The target was LptB, the ATP-binding protein of the bacterial lipopolysaccharide export system. Its site spanned helices and loops, with hydrophobic side chains lying alongside charged ones.

Target sequence: MTAILTLEGLVKNFGSLRVTDNVSLELRSNECHALIGPNGAGKSTLINLVSGSLGVEKGKVVLDGTDISSYSRPQRALAGLGRTFQITTIIPGFTVLENAALSAQAKDGSSHRFFGIAAAEEALNEKARRALAAFDLGHRQNVRAGDLSHGEHRQLELAMAMVGDPKVLLLDEPMAGMGMGEGRALTETLLTLKKSTPMLLVEHDMEAVFKLADRISVLASGRIVATGTPDEVRADEDARAAYLGSEAS

Starting minibinder, 63 residues: MTEEEIEKALRKFLKKNKIPVPEEYLDLLVKLIAMFSDDESAPAFIDYVQRMLKRRSKRQKKQ

Modelled complex:
């Protein structure tokens, strides 16, 4: 088993407050690693330190053997770090294919071209179509994106994140705002996706977490207090205490 | 750069260069630039957006 993404002793302060306090975490190939914890534990800060939205003060982020700690967000994306947006970040008046093609061009990014413009745009469309097909949106490619259901919008955002086949995927509460049926459908999609794409999953939906995660890390007050399989974390006293402390005061 | 800073820079660039981008498109464009673009790739992305808009405009005029 080889770690594809490693966080090594990450530290982040906001003024005198240590929000991330020597956090280490490993994501292995073909693994879903879930990050859970009570509100205010620092989960959003940690995901932003990994994505490059925030800079670390100490420690390293290593992707596929490369230290990317000094990389910008676009450099991390180019190195293979994928991340989804929150729900509904699309252009409603464009087709499904046109939205996916925007993501393909943005990720390609290069002004260096060996082909004419028409050929380059067809190559982007082919990447977009493959991503759409993987999320069962290929037959919807010519539909106006604003006409998609809420669940189909989420599938489109996942397809857009997966254009270009990132090495790892960061998922920040992907079930948020979904009904139970939509959430279960997304869980099945992610179960299939994790067979090829390792994922770091931040979630509050414990049913989804226990179904998807191979390992779980519990974050409390900026520190990892437990890491293990779902069964090990379920039995972990420090993990339980972190949640009871947030509610029982 | 924050998304707010990127949005301000994008709006200034579009106005200066007289590039007509509908307001409803800006949220996705800002997010894609923030995630994927640098000084070299952002102009290519905007050029691509302009070509898409021109094709859509031509379809409307032929109706």
């Amino acid at each position: 088993m080889t770690a594809i993404l490693t966080l090594e002793g990450l530290v982040k302060n906001f003024g005198s407050l240590r929000v991330t306090d020597n956090v280490s975490l490993e994501l292995r190939s073909n693994e879903c690693h879930a990050l859970i914890g009570p509100n205010g534990a620092g989960k959003s800060t940690l995901i932003n330190l990994v994505s490059g939205s925030l800079g670390v003060e100490k420690g390293k982020v290593v992707l596929d053997g490369t230290d990317i700690s000094s990389y910008s967000r676009p450099q991390r994306a180019l190195a293979g770090l994928g991340r989804t947006f929150q729900i509904t970040t699309i252009i409603p008046g464009f087709t499904v294919l046109e939205n996916a093609a925007l993501s393909a061009q943005a990720k390609d990014g290069s002004s260096h071209r060996f082909f004419g413009i028409a050929a380059a745009e067809e190559a982007l469309n082919e990447k977009a179509r493959r991503a759409l097909a993987a999320f069962d949106l290929g037959h919807r490619q010519n539909v106006r994106a604003g006409d998609l259901s809420h669940g189909e919008h989420r599938q489109l955002e996942l397809a857009m994140a997966m254009v270009g086949d990132p090495k790892v995927l960061l998922l920040d509460e992907p079930m948020a705002g979904m009904g139970m049926g939509e959430g279960r459908a997304l869980t099945e999609t992610l179960l299939t996706l994790k067979k090829s794409t390792p994922m770091l999953l931040v979630e509050h939906d414990m049913e989804a977490v226990f179904k998807l995660a191979d390992r779980i890390s519990v974050l409390a007050s900026g520190r990892i207090v437990a890491t293990g399989t779902p069964d090990e974390v379920r039995a972990d006293e420090d993990a339980r205490a972190a949640y009871l402390g947030s509610e029982a005061s | 750069m924050t998304e707010e800073e990127i949005e301000k820079a994008l709006r200034k660039f579009l106005k200066k260069n007289k590039i007509p981008v509908p307001e409803e498109y800006l949220d996705l464009l800002v997010k894609l630039i923030a995630m994927f673009s640098d000084d070299e790739s952002a102009p290519a992305f905007i050029d691509y957006v302009q070509r898409m808009l021109k094709r859509r405009s031509k379809r409307q005029k032929k109706q």

In the starting model, binder helix 2 lay against target residues including F85, T89, I91 and A106. Binder helix 3 covered target F94, L102 and Q105, and its arginines paired with target E98 and E121. All structures were computed, and each change in binding reflects how a structure prediction model rated the variant's interface rather than a measurement. Substitutions were made in the binder, each time starting from the parent, the best design up to that point, against which the variant was compared.

## Trial 1: M52→D

Binder M52, in helix 3, rested against target F94, E98 and L102. Replacing it with aspartate was predicted to impair binding severely. The variant could not be placed reliably on the target, probably because a carboxylate was ill suited to a spot between two hydrophobic side chains and a glutamate.

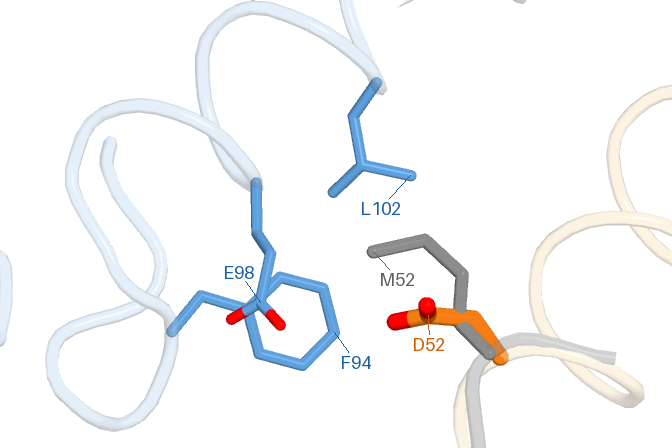
M52→D beside target F94, E98 and L102, with the old side chain gray, the new one orange and target residues blue. These views use one predicted model apiece and draw its polar contacts as dashes; the text counts only contacts that most of the models share.

## Trial 2: R56→M

One turn along helix 3, binder R56 touched target F94, hydrogen-bonded to the backbone of target G93 and formed a salt bridge with target E98. Methionine here was predicted to improve binding, and the variant became the parent. M56 lay against target G93 and F94, and the pose shifted: binder Y25 left target F94 for P92 and G93, hydrogen-bonding to the latter's backbone. Nonpolar cover for this loop, together with the resettled tyrosine, may have outweighed the lost salt bridge.

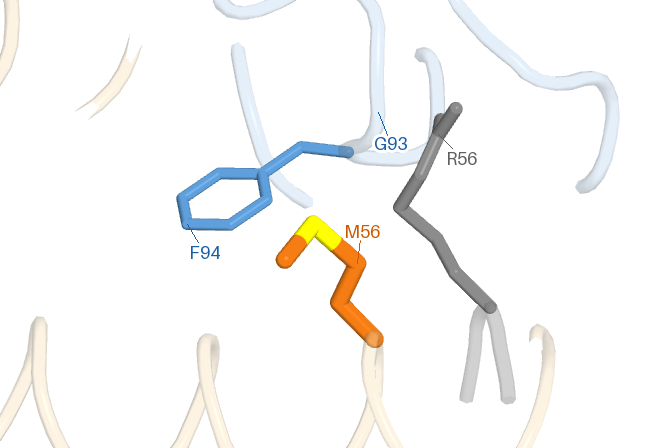
R56→M near target G93 and F94, with the old binder overlaid on the new pose.

## Trial 3: M56→D

The methionine covering target G93 and F94 was changed to aspartate. This variant was predicted to bind far more weakly. D56 still reached target F94 but not G93, and binder Y25 lost its hold on target P92 and G93. A short, charged side chain was probably a poor partner for the phenyl ring.

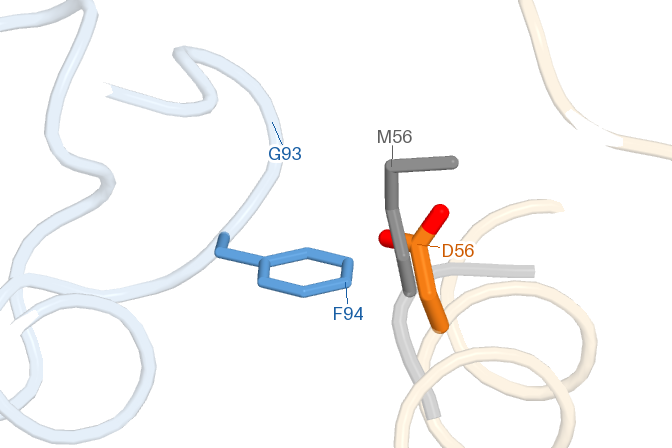
M56→D beside target G93 and F94.

## Trial 4: E40→M + A44→I + R51→S

Binder loop residue E40 grazed target H112. In helix 3, A44 grazed target S111, while R51 leaned on target I117 and paired with target E121. Together, the substitutions were predicted to destabilize the complex greatly. M40 and S51 made no lasting target contact, and I44 only brushed target Q105 and S110. Loss of the salt bridge was a plausible cause, although it was not tested alone.

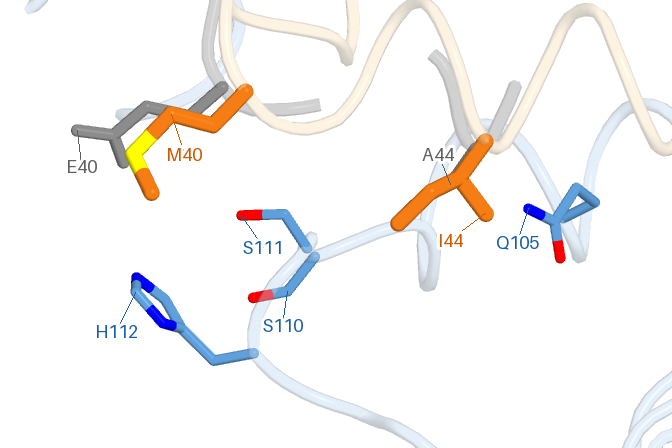
A44→I + E40→M with target Q105, S110, S111 and H112.

## Trial 5: Y48→W

Binder Y48, in helix 3, sat among target A101, L102, Q105, E121 and L124. Tryptophan was predicted to diminish binding. It touched the same residues, but binder M52 lost contact with target A101 and L102, suggesting that the larger ring disturbed neighboring packing.

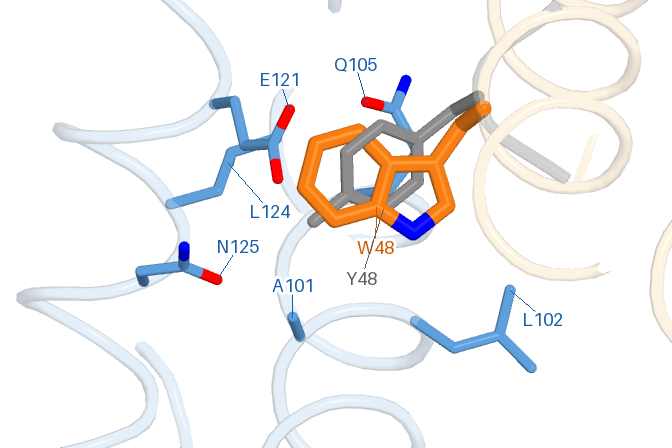
Y48→W among target A101, L102, Q105, E121 and L124.

## Trial 6: Y48→N + L53→F + M56→I

This trial altered binder Y48, which faced the target patch around L102 and Q105, and binder L53 and M56, which both met target F94. The combination was predicted to impair binding sharply, and no dependable binding mode emerged. Removing the ring at position 48 or reshaping the packing around target F94 could have been responsible.

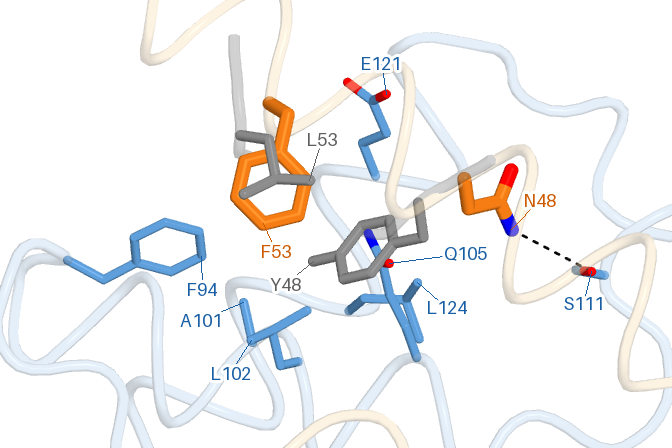
Y48→N + L53→F with target residues including F94, L102, Q105 and L124.

## Trial 7: M52→P

In the parent, M52 contacted target F94, E98, A101 and L102. Proline was predicted to boost binding and was carried forward. P52 touched only target F94 and E98, while binder R55 gained a salt bridge to that glutamate. Proline usually strains a helix, but here its compact, nonpolar ring may have let the arginine approach its partner.

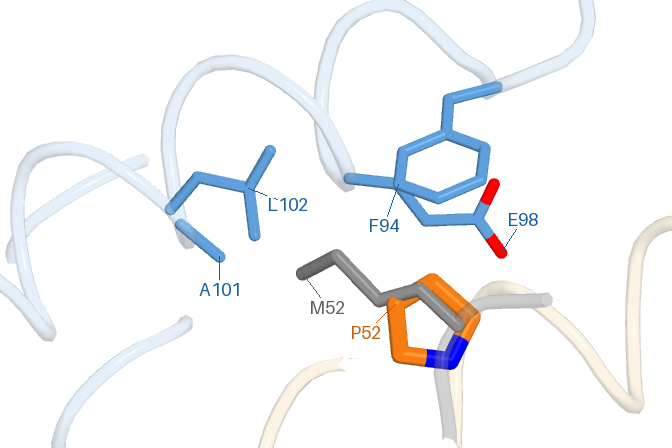
M52→P beside target F94, E98, A101 and L102.

## Trial 8: D38→E

Binder loop residue D38 rested on target P74. Lengthening it to glutamate was predicted to diminish binding substantially. E38 kept that contact and added a hydrogen bond to target S72, so the contacts did not explain the result.

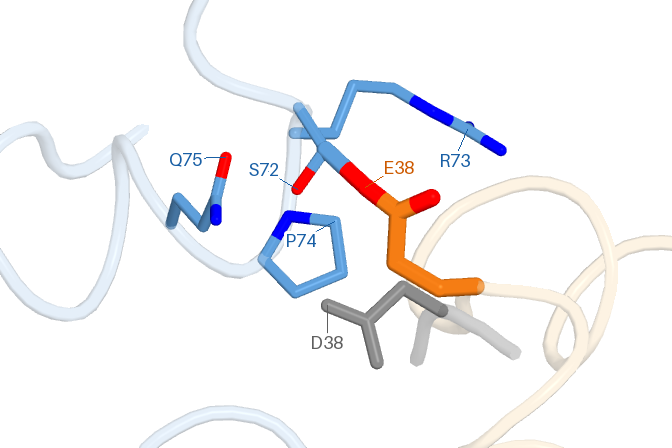
D38→E near target S72, R73, P74 and Q75.

## Trial 9: L28→F + R55→E + Q60→N

Binder L28, in helix 2, lightly touched target I90 and P92. In helix 3, R55 bridged target E98 and E121, and Q60 had no regular target partner. The variant was predicted to bind much more weakly. Neither F28 nor N60 engaged the target steadily, and E55 merely skimmed target E98. Reversing a charge beside two glutamates was the likeliest cause, though the substitutions were not separated.

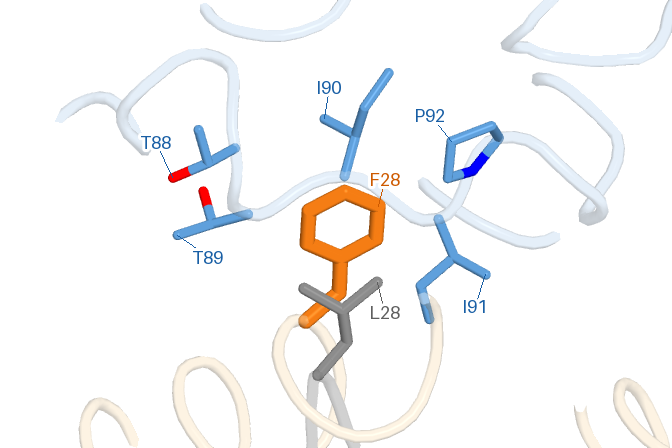
L28→F alongside target T88 through P92.

## Trial 10: L32→I

Binder L32, in helix 2, lay against target T89 and I91. Isoleucine was predicted to leave binding essentially unchanged, and the parent was retained. I32 preserved both contacts, consistent with an exchange between aliphatic side chains of equal size.

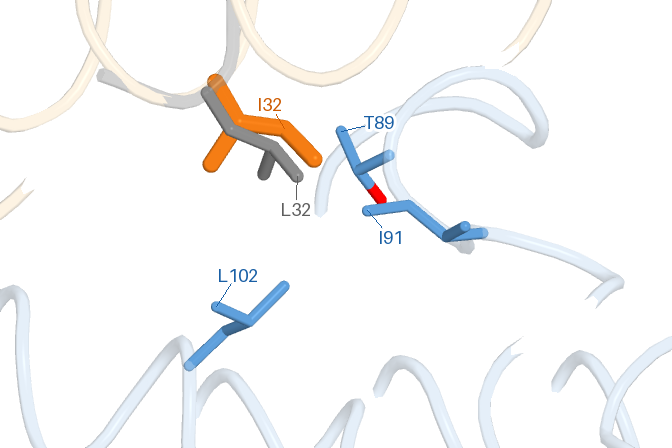
L32→I near target T89, I91 and L102.

## Trial 11: F36→D + Y48→F + M56→Y

Binder F36, in helix 2, contacted target F85, L102, S103 and A106. Binder Y48 met target L102, Q105 and L124, and binder M56 covered target G93 and F94. The three substitutions were predicted to stabilize the complex, giving a new parent.

D36 kept only target A106, F48 added target A101 and E121, and Y56 retained the methionine's partners. Binder L29, L32 and M35 gained contacts with target F94, L102 and R73, respectively. This redistributed packing may have compensated for the ring lost at position 36, but no single substitution could be credited.

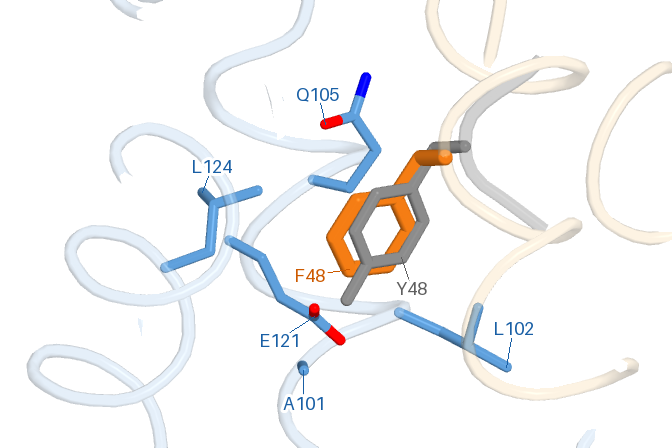
Y48→F among target A101, L102, Q105, E121 and L124.

## Trial 12: L29→V + L32→F + Y56→R

In binder helix 2, L29 touched target I91 and F94, and L32 touched target T89 and L102. Binder Y56 lay over target G93 and F94. Changing all three was predicted to destabilize the complex severely, leaving the binder's placement uncertain. Altered side-chain sizes in helix 2 may have spoiled the fit, and arginine at position 56 had already fared worse than methionine.

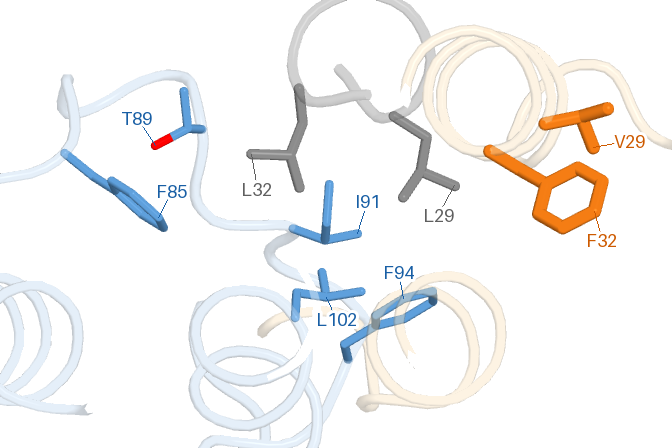
L32→F + L29→V near target T89, I91, F94 and L102, with the variant overlaid on the parent's pose.

## Trial 13: L32→F + M35→N + Y56→N

Binder L32 and Y56, with the contacts just described, were changed along with helix 2 residue M35, which leaned on target R73. This set was predicted to impair binding greatly, and the model found no convincing arrangement. Its overlap with trial 12 cast suspicion on L32→F and on the loss of binder Y56, without isolating either.

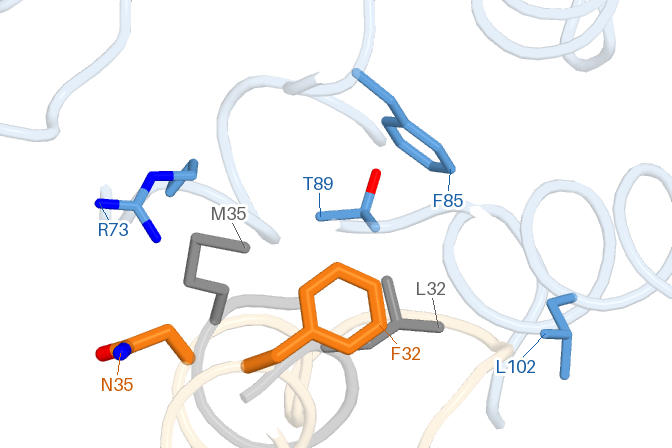
L32→F + M35→N near target R73, F85, T89 and L102, with the variant superposed on the parent's pose.

## Trial 14: F48→Y

Binder F48 sat among target A101, L102, Q105, E121 and L124. With tyrosine restored, the design was predicted to bind about as tightly, so F48 stayed. Y48 kept all those partners except target E121. The hydroxyl seemed to matter little, suggesting that the gain in trial 11 came from position 36, position 56 or both.

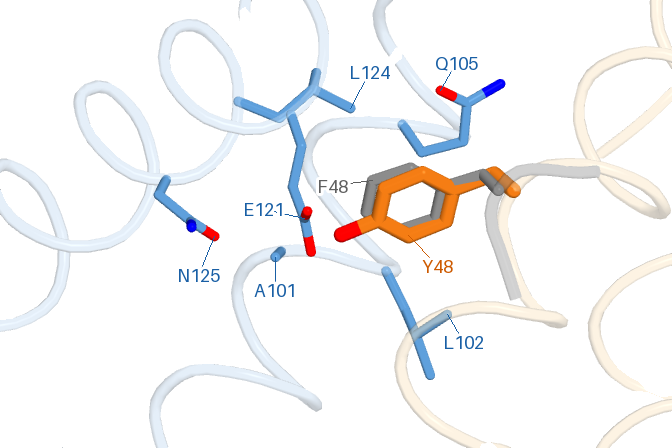
F48→Y among target A101, L102, Q105, E121 and L124.

## Trial 15: M35→H

Binder M35, resting on target R73, was replaced by histidine. No appreciable change in binding was predicted, and the parent was kept. H35 maintained the contact and added backbone and side-chain hydrogen bonds to the arginine. These may simply have replaced hydrogen bonds to water.

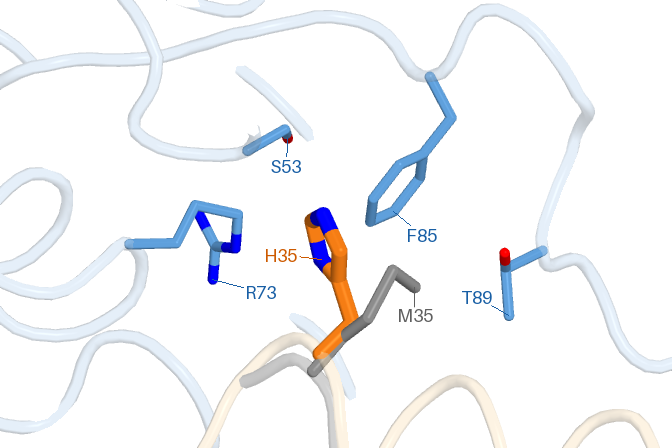
M35→H near target S53, R73, F85 and T89.

## Trial 16: S37→V

Binder loop residue S37 made only glancing contact with target P74. Valine was predicted to diminish binding. V37 brushed target P74 and A106, while binder L29, L32 and D36 lost target F94, L102 and A106, respectively. The branched side chain may have unsettled helix 2, at a cost not offset by new contacts from binder F45 and V49 to target L102.

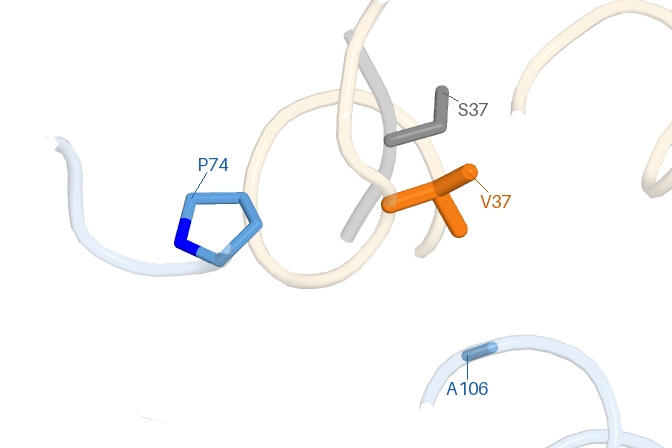
S37→V beside target P74 and A106.

## Final design

The best design came from trial 11. It differed from the start by F36→D + Y48→F + M52→P + R56→Y and was predicted to bind far more tightly, with a confidently modelled interface.

Final sequence: MTEEEIEKALRKFLKKNKIPVPEEYLDLLVKLIAMDSDDESAPAFIDFVQRPLKRYSKRQKKQ

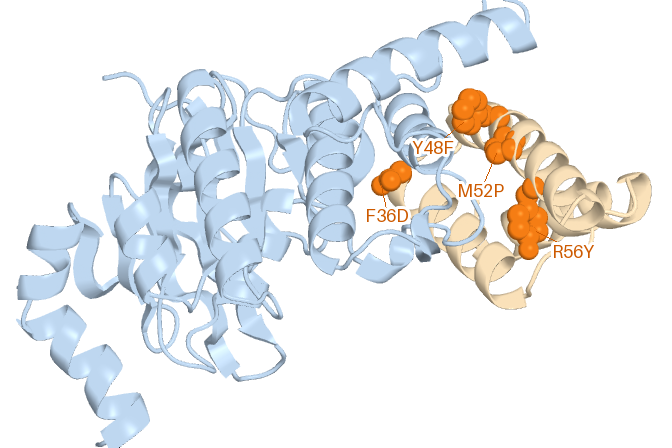
The final complex, with the target pale blue, the binder pale orange and side chains that differ from the start as orange spheres.

## What the predictions favored

The predictions favored uncharged, largely nonpolar cover for the target loop from I91 to F94, supplied by binder Y25, L28, L29, P52, L53 and Y56. Position 56 suited methionine or, in combination, tyrosine, and position 52 did best with proline. Binder position 48 favored phenylalanine or tyrosine against target L102, Q105 and L124, while position 32 accepted leucine or isoleucine beside target T89. Binder R51, R55 and R59 complemented this packing with salt bridges to target E98 and E121.

The predictions disfavored aspartate at binder position 52, aspartate or arginine at 56, tryptophan at 48, and the loop substitutions S37→V and D38→E. Removing binder R51 or R55, or placing phenylalanine at 32, also appeared unfavorable, although these changes were seen only in combinations.